# Binding a Rieske domain beside its exposed tryptophan

A tryptophan side chain stands out on this target, a Rieske domain-containing protein from Alicyclobacillaceae, with an arginine and a histidine close by. Rieske domains typically hold an iron-sulfur cluster through two cysteines and two histidines. The binder is a nanobody, which reaches the target through three loops, CDR1, CDR2 and CDR3.

Target: MSLVKVASLPALQEQSMQRVRVNDTDVLLLWVNGTVYAVSDTCTHARVSLADGWLEGDILCCPRHGGKFDLKTGKAVAFPAIRSLPKYLVHVDGEDVYVDVE

Starting nanobody: QVQLQESGGGLVQAGGSLRLSCAASRSNDRIKIMNWYRQPPGMQRELVATIDRDGSPFYADSVKGRFTISRDRARNTVYLQMNSLKPEDTGVYYCNAIAIPRGSFYGQSYWGQGTQVTVSS

A model of the two together, with the target as the first chain:
């Protein structure tokens, strides 16, 4: 377990999405319906940053052709996305957000 | 809020061509992606073509090589050029936009009223 402090919770709550780099991994943090999610920032369909995408409820949408991923499971839910999006473990301690990319 | 107005539908002989247009209203919302869908008679609505903000197109297999999606940024308008039309292309064609309101990361889906395309043999 390799938790890394990556963000301020109040800042993430205000912005809804925040791209961070954890070791050699680009991570997208999201604040959705009272939950912090951490997923790979790289769309598995098109190798573009998901930080340039958008949200539809609990669904994260790729800016390239609209590939969609369920944030709760990481699963692709709309073609052209097929492969699951990696999810990472999140710990919140007070106002600090920690992520483990392993 | 985005309002979409389609035009260009009609009756055409098999092998013919039509060009559909979808004019989007000006808005503070950022349009991320524009789509054409169609609903064939008695069938579910299906994706035909997509164009993203960078102008990158995506096509359903059934229309690849025959249909071209494009856009005019100045007119905030998206086009669907439909060549080599087949009776199977018959249906109501809908324009769809995903737009993001200012200060949000949440996309909203907007639909036009649809335009009928009928391809006769």
């Amino acid at each position: 377990m390799s938790l890394v402090k990556v963000a301020s919770l109040p800042a993430l709550q205000e912005q809804s999405m925040q791209r961070v780099r954890v070791n050699d991994t680009d991570v997208l943090l999201l604040w959705v319906n009272g939950t912090v999610y951490a997923v790979s920032d790289t769309c598995t369909h098109a190798r573009v940053s998901l930080a340039d995408g958008w949200l539809e409820g609990d669904i994260l949408c790729c800016p390239r052709h609209g590939g969609k991923f369920d944030l709760k499971t990481g699963k692709a839910v709309a073609f052209p996305a097929i492969r699951s999006l990696p999810k990472y473990l999140v710990h919140v301690d007070g106002e600090d957000v920690y992520v483990d990319v392993e | 809020q985005v309002q979409l107005q389609e035009s260009g539908g009609g009756l055409v002989q098999a092998g013919g061509s039509l060009r559909l247009s979808c004019a989007a209203s000006r808005s503070n919302d950022r349009i991320k992606i524009m789509n054409w869908y169609r609903q064939p008679p008695g069938m579910q609505r299906e994706l035909v073509a997509t164009i993203d903000r960078d102008g990158s197109p995506f096509y359903a297999d059934s229309v690849k090589g025959r249909f071209t999606i494009s856009r005019d940024r100045a007119r905030n308008t998206v086009y669907l050029q439909m060549n080599s039309l087949k009776p199977e292309d018959t249906g109501v064609y809908y324009c769809n936009a995903i737009a993001i309101p200012r200060g949000s990361f949440y996309g909203q889906s907007y639909w036009g009223q649809g335009t009928q395309v009928t391809v006769s043999s």

Residues are numbered sequentially along each chain. The structures come from a prediction model, and the effect of each edit is inferred from how that model rates the interface; nothing here is measured.

At the start, the nanobody's Lys32, Ile33, Ile98 and Ile100 lie against the target's Trp54. Its Asp52 and Asp54 form salt bridges with the target's Arg64, while Thr50, Ser56, Pro57 and Phe58 gather around the target's His65. Phe105 and Gly107 pair with the target's Leu55, backbone to backbone, and Tyr106 rests on Leu55 and Gly57. Each mutant is compared with the parent sequence, meaning the best design so far.

## CDR3 along Leu55, CDR2 around His65

Problem: Nanobody Phe105 touches the target's Gln15, Ser16 and Met17 and shares a backbone hydrogen bond with Leu55. Can a flexible, non-aromatic side chain do its job, as in F105M?

Solution: The calculation sees no real change, so the parent sequence keeps Phe105. Met105 still touches the target's Met17 and keeps the backbone bond to Leu55, but loses Gln15 and Ser16. Another greasy side chain probably suits this spot about as well.

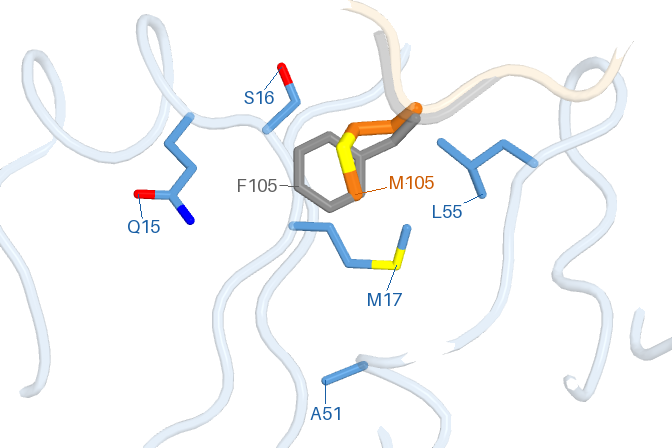
F105M, with the old side chain in gray, the new one in orange and target residues including Gln15, Ser16, Met17 and Leu55 in blue. The close-ups each come from a single predicted structure, whose polar contacts are dashed; the description keeps to bonds found in a majority of the models.

Problem: Nanobody Asp52 forms a salt bridge with the target's Arg64, and Tyr106 lies on Leu55 and Gly57. What happens when D52N removes a charge and Y106F removes a hydroxyl?

Solution: Predicted binding is much weaker, and the model no longer places the mutant reliably, so its contacts can't be read. Losing the negative charge opposite Arg64 is a plausible cause, but the two edits came together and can't be separated.

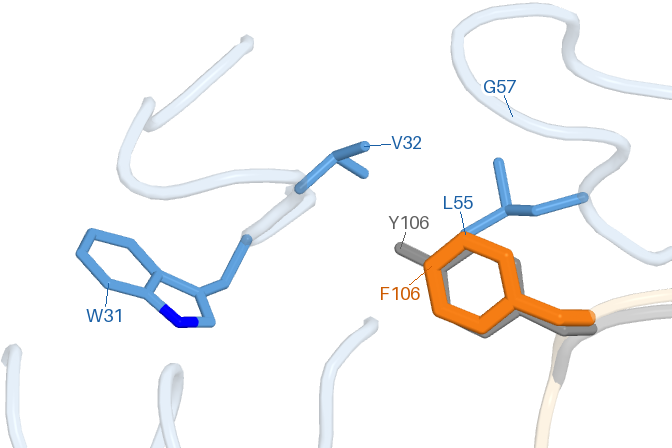
Y106F near the target's Trp31, Val32, Leu55 and Gly57.

Problem: Nanobody Phe58 sits against the target's His65, Phe79 and Pro80, while Tyr106 covers Leu55 and Gly57. Can the interface take F58Y, which adds a hydroxyl, along with Y106G, which removes a whole side chain?

Solution: The pair is strongly disfavored by the calculation, again without a trustworthy placement. Glycine has no side chain to cover Leu55, which may matter, though the share of F58Y remains unknown.

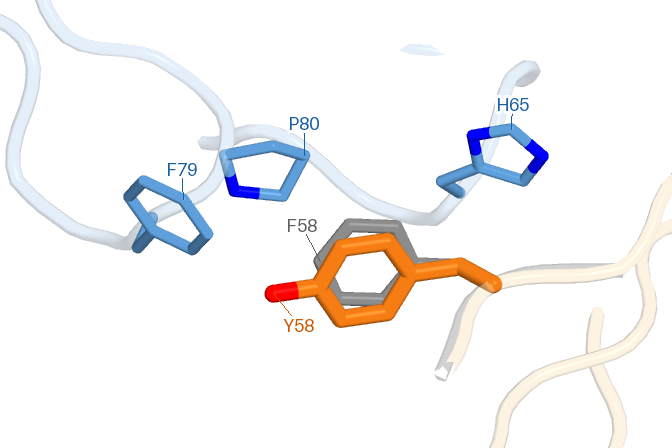
F58Y laid onto the earlier design's pose, near the target's His65, Phe79 and Pro80.

Problem: Phe105 is still in the parent sequence, touching the target's Gln15, Ser16 and Met17. Does a hydroxyl on the same ring, F105Y, alter the match?

Solution: The mutant comes out level with its parent in the prediction, and Phe105 stays. Tyr105 touches Ser16 and Met17 and keeps the backbone bond to Leu55. The ring is nearly the same size, which may be why so little changes.

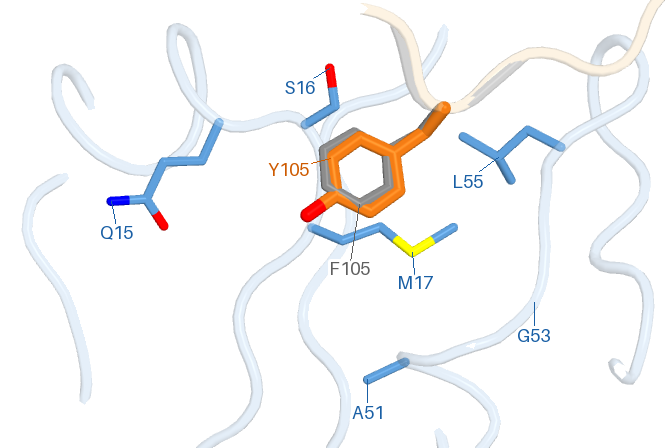
F105Y near the target's Gln15, Ser16, Met17 and Leu55.

## Trp54 and the CDR3 backbone

Problem: Nanobody Ile100 lies against the target's Trp54. Is a slightly smaller branched side chain, I100V, enough there?

Solution: This edit is predicted to improve binding, and Val100 is carried forward. It touches Trp54 just as Ile100 did, so the contacts don't explain the gain. A slightly easier fit for the smaller side chain is one possibility.

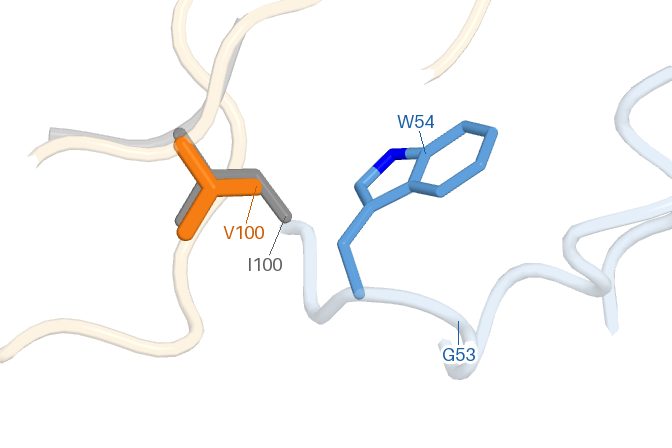
I100V near the target's Gly53 and Trp54.

Problem: Phe105, now touching only Met17 with its side chain, and Gly107 each share a backbone hydrogen bond with the target's Leu55. Can this stretch accept F105P and G107L?

Solution: The double mutant falls far behind in the prediction, with no dependable placement on the target. Proline is a poor fit for backbone hydrogen bonding, so a disturbed pairing with Leu55 is a reasonable inference, but the bulk added by G107L could also be to blame.

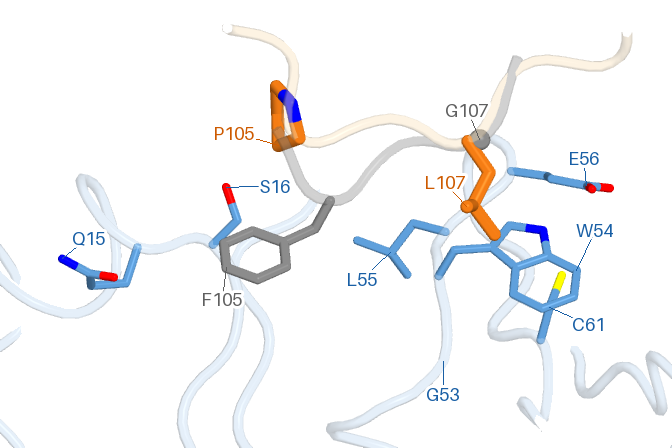
F105P and G107L laid onto the earlier design's pose, near the target's Gln15, Ser16, Trp54 and Leu55.

Problem: Nanobody Pro57 makes a backbone hydrogen bond to the target's His65, and Phe105 touches Met17 while pairing with Leu55. What do P57H and the larger ring of F105W bring together?

Solution: Predicted binding is weaker, and both edits are dropped. Trp105 gains a side-chain hydrogen bond to the backbone of Gln15, and His57 keeps the bond to His65. Neighboring Ser56, however, loses its backbone bond to His65 and its packing there. That loss may outweigh the gain, though neither edit can be singled out.

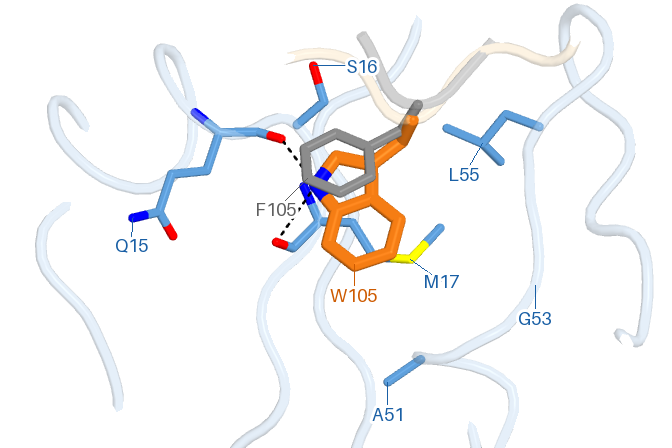
F105W near the target's Gln15, Ser16, Met17 and Leu55.

## CDR1 over Trp54, and the neighboring loops

Problem: The side chain of nanobody Lys32 bonds to the backbone of the target's Asp52 and also lies on Trp54. Is that hydrogen bond needed, or will K32M serve?

Solution: The calculation rates the two about equally, so Lys32 stays for now. Met32 gives up the bond to Asp52 but still covers Trp54. Contact with the large aromatic ring may make up for the lost polar one.

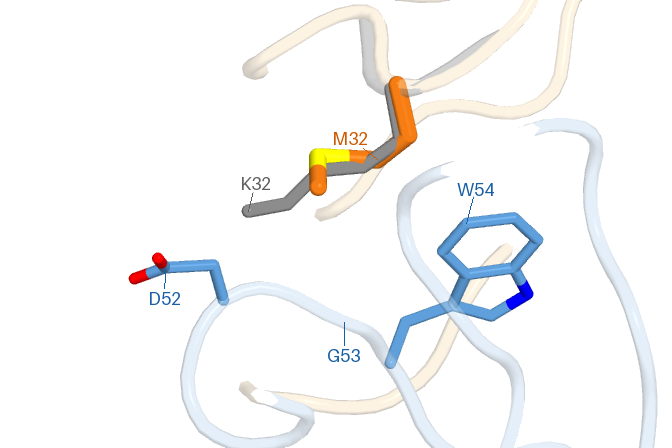
K32M near the target's Asp52, Gly53 and Trp54.

Problem: Pro57 and Phe105 are back in place, with their bonds to the target's His65 and Leu55. What if F105W is paired with an acidic partner, P57D?

Solution: This mutant also comes out behind in the prediction. Asp57 retains the backbone bond to His65, and Trp105 touches Ser16 and Met17, bonds to the backbone of Gln15 and still pairs with Leu55. Nothing in these contacts accounts for the drop, and the edits can't be told apart.

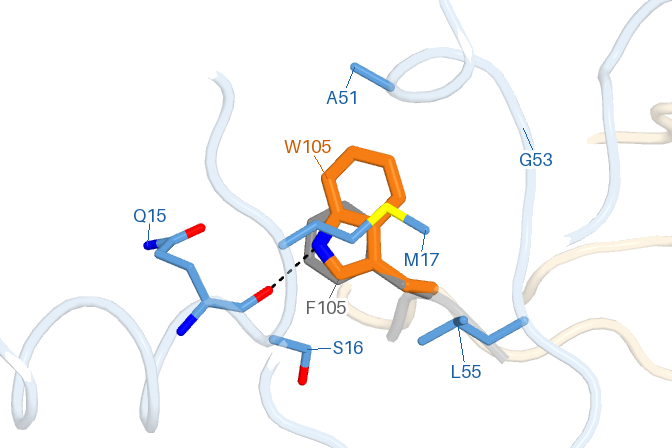
F105W, from the mutant that also carries P57D, near the target's Gln15, Ser16, Met17 and Leu55.

Problem: Nanobody Phe58 touches the target's His65 and Phe79, and Phe105 touches Met17 beside its bond to Leu55. Can both rings give way to smaller aliphatic groups, F58L and F105V?

Solution: Predicted binding is stronger, and both edits join the parent sequence. Leu58 touches His65, Phe79 and Pro80, while Val105 reaches Ser16, Met17 and Leu55 and keeps its backbone bond. Compact greasy side chains appear to suit these spots, though how the gain divides between them is unknown.

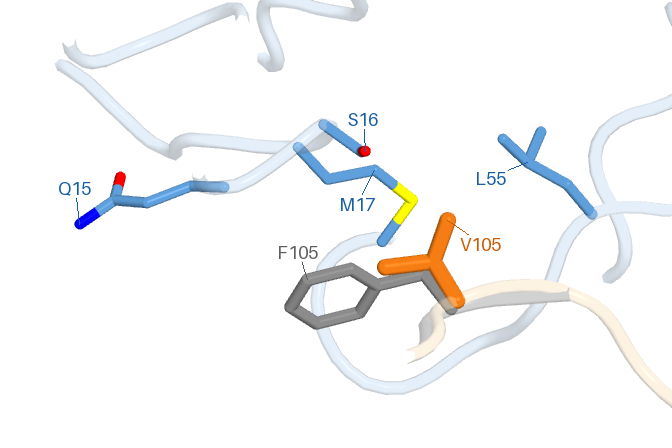
F105V near the target's Gln15, Ser16, Met17 and Leu55.

Problem: Lys32 lies on the target's Trp54 and bonds to the backbone of Asp52; its neighbor Ile33 touches Trp54 and His65. What does K32M do when I33L, a change of shape alone, comes with it?

Solution: The pair is favored by the calculation and is carried forward. Met32 still covers Trp54, and Leu33 touches the same two residues as Ile33. Because K32M alone made little difference in an earlier parent, I33L or the combination may matter more, perhaps through a better fit of shape.

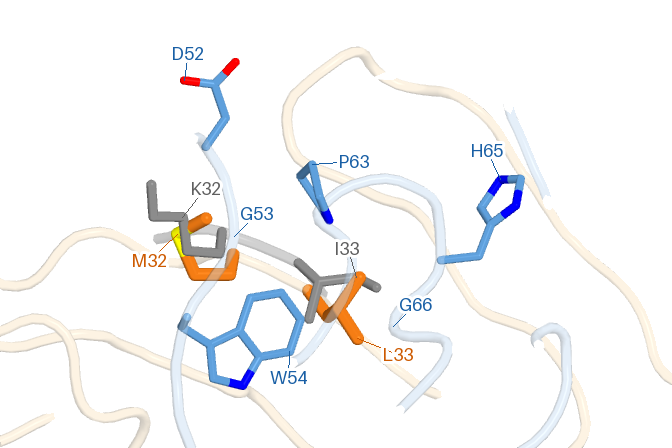
I33L and K32M near the target's Asp52, Trp54, Pro63 and His65.

## CDR2 and CDR1 at Arg64 and His65

Problem: Nanobody Ser56 touches the target's Arg64 and His65 and hydrogen-bonds to His65 through both backbone and side chain; Leu58 lies on His65, Phe79 and Pro80. Can acidic groups, S56E and L58D, replace them?

Solution: The edits are predicted to impair binding. Glu56 keeps its packing and backbone bond but not the side-chain bond to His65, and Asp58 no longer touches Phe79 or Pro80. A charged group is a poor match for those greasy neighbors, a likely but unproven cause given the paired edits.

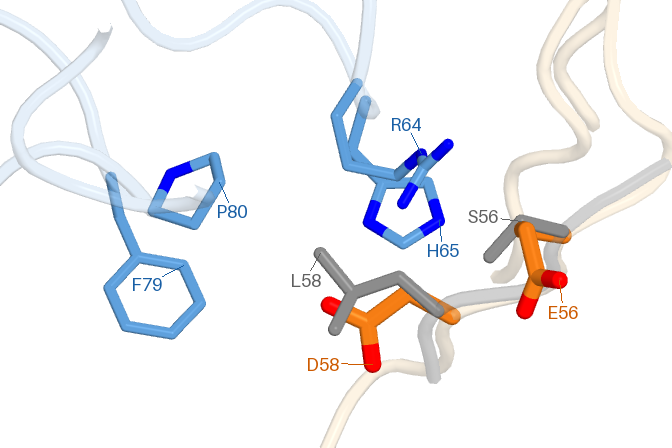
S56E and L58D near the target's Arg64, His65, Phe79 and Pro80.

Problem: Leu33 in CDR1 touches the target's Trp54 and His65. Would a large aromatic ring with a hydroxyl, L33Y, hold on better?

Solution: Predicted binding is much weaker, although Tyr33 gains contacts: it packs on Trp54, Arg64 and His65 and hydrogen-bonds to the backbone of this region. Meanwhile Thr50 loses His65, and Ser56 loses its packing on Arg64 and its backbone bond to His65. The bulkier ring probably displaces its CDR2 neighbors.

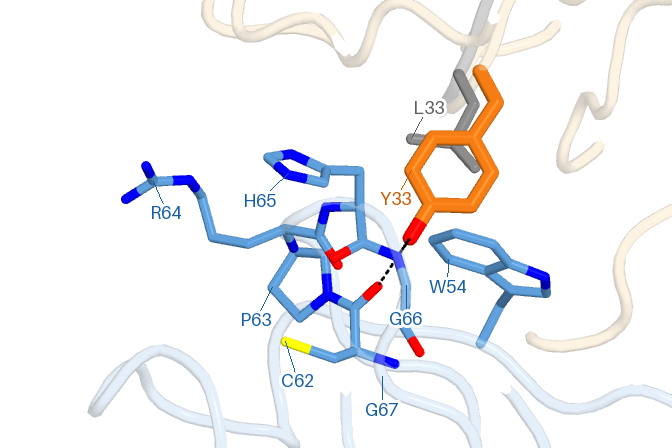
L33Y near the target's Trp54, Cys62, Arg64 and His65.

Problem: Leu33 is again against Trp54 and His65, and nanobody Asp54 forms a salt bridge with the target's Arg64. What follows if both become arginine, L33R and D54R?

Solution: The mutant is heavily disfavored by the calculation. Arg33 makes only marginal contact with the target, and Arg54 puts a positive charge near Arg64, where a salt bridge used to be. Repulsion between like charges is a sound suspicion, but L33R may do as much harm.

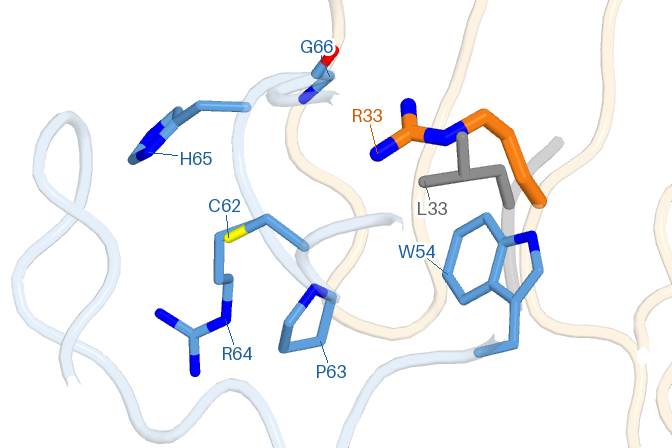
L33R near the target's Trp54, Pro63, Arg64 and His65.

## From Ser16 across to Trp54

Problem: Val105 touches the target's Ser16, Met17 and Leu55 and keeps the backbone bond to Leu55. Does the larger, more polar V105Y add anything?

Solution: Essentially nothing changes in the prediction, and Val105 stays. Tyr105 packs on Gln15, Ser16 and Met17 and its side chain bonds to the backbone of Ser16, but it loses its packing on Leu55. Gains and losses may simply cancel.

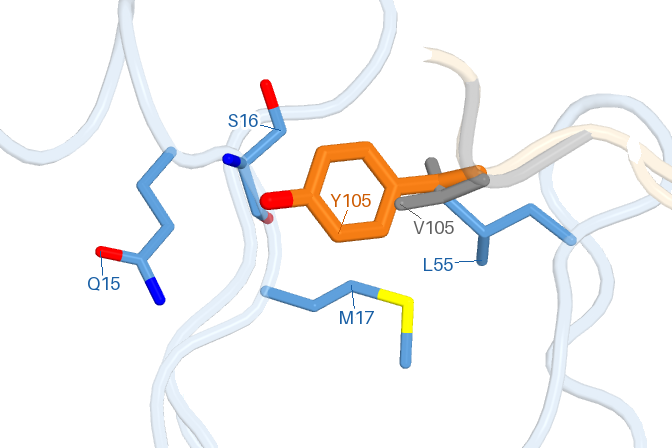
V105Y near the target's Gln15, Ser16, Met17 and Leu55.

Problem: Nanobody Asp52 packs on the target's Arg64 and His65 and forms a salt bridge with Arg64. Can D52E, with the same charge on a longer side chain, replace it?

Solution: Predicted binding drops sharply. Glu52 packs on Arg64 and bonds to the backbone of His65, but the salt bridge is gone, and Leu33 and Thr50 lose their contact with His65. Here the extra length, not the charge, is the likely fault.

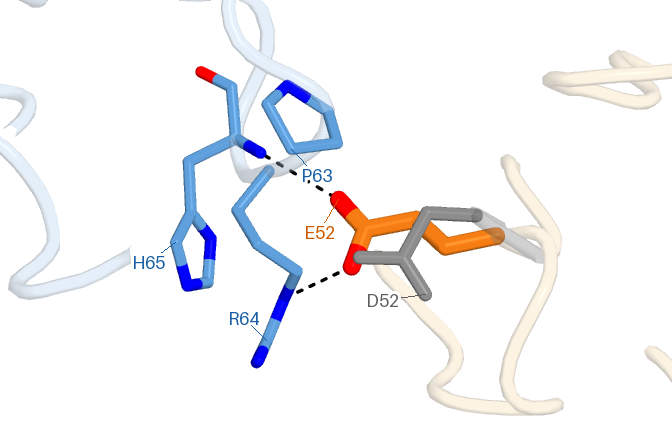
D52E near the target's Pro63, Arg64 and His65.

Problem: Thr50 touches the target's His65, and Tyr106 lies on Leu55. Can T50V, which removes a hydroxyl, be combined with Y106K, which trades a ring for a charged chain?

Solution: The double mutant falls behind its parent in the prediction. Val50 still touches His65, but Lys106 has hardly any contact with Leu55. The lost aromatic cover is the more visible change, though T50V is not cleared.

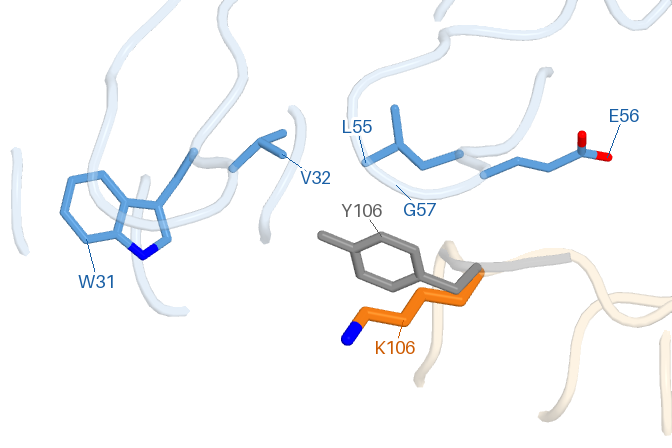
Y106K near the target's Trp31, Val32, Leu55 and Gly57.

Problem: Nanobody Ile98 rests on the target's Trp54. Does I98V, a slightly smaller side chain of the same kind, matter here?

Solution: The two versions are predicted to bind about equally well, so Ile98 remains. Val98 still touches Trp54, and a modest loss of size seems tolerable here.

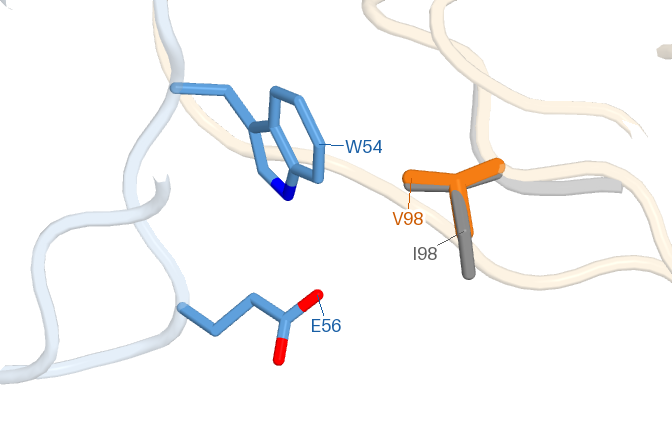
I98V near the target's Trp54 and Glu56.

The best design overall therefore carries K32M, I33L, F58L, I100V and F105V, and its predicted binding is far stronger than that of the starting nanobody.

Final nanobody: QVQLQESGGGLVQAGGSLRLSCAASRSNDRIMLMNWYRQPPGMQRELVATIDRDGSPLYADSVKGRFTISRDRARNTVYLQMNSLKPEDTGVYYCNAIAVPRGSVYGQSYWGQGTQVTVSS

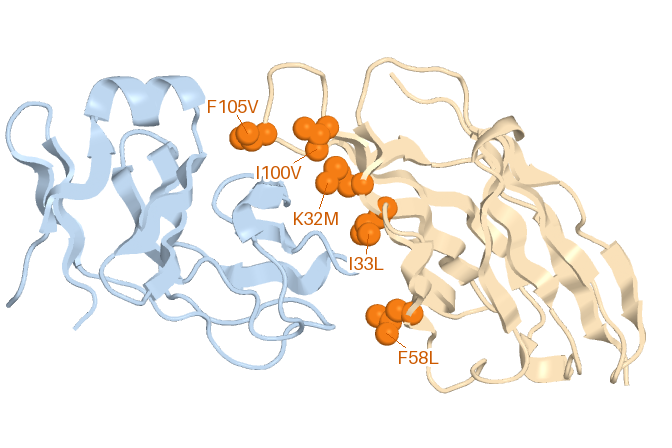
The whole final complex, with the target in pale blue, the binder in pale orange and the side chains that differ from the start as orange spheres.

## What this target wants from a binder

The predictions favor a greasy surface over the target's Trp54. Binder positions 32, 33, 98 and 100 supply it with Met, Leu, Ile and Val. Valine at 100 helps on its own, while at 98 it merely matches isoleucine. At 33, leucine does well alongside Met32, and tyrosine alone costs a great deal despite its added contacts.

Beside Trp54, the target's Arg64 calls for negative charge of the right length. Asp52 is the clearest case: glutamate alone is strongly disfavored, and asparagine fails in a paired edit. Asp54 also forms a salt bridge, and arginine there looks unwise, though it was tried only with L33R.

Around the target's His65, the favored design keeps Thr50, Ser56 and Pro57, with Leu58 reaching on to Phe79 and Pro80. An acidic residue at 58 looks unsuitable, with some doubt because S56E came with it.

Along the target's Leu55, the backbone pairing of positions 105 and 107 is worth protecting. Position 105 tolerates Phe, Met, Tyr or Val, while proline there, tried with G107L, is best avoided. Tyr106 is the safest choice at its position, since every mutant that replaces it is predicted to bind less well, though always with a second edit present. Extra contacts alone are a poor guide: a new side chain also has to leave its neighbors' contacts intact.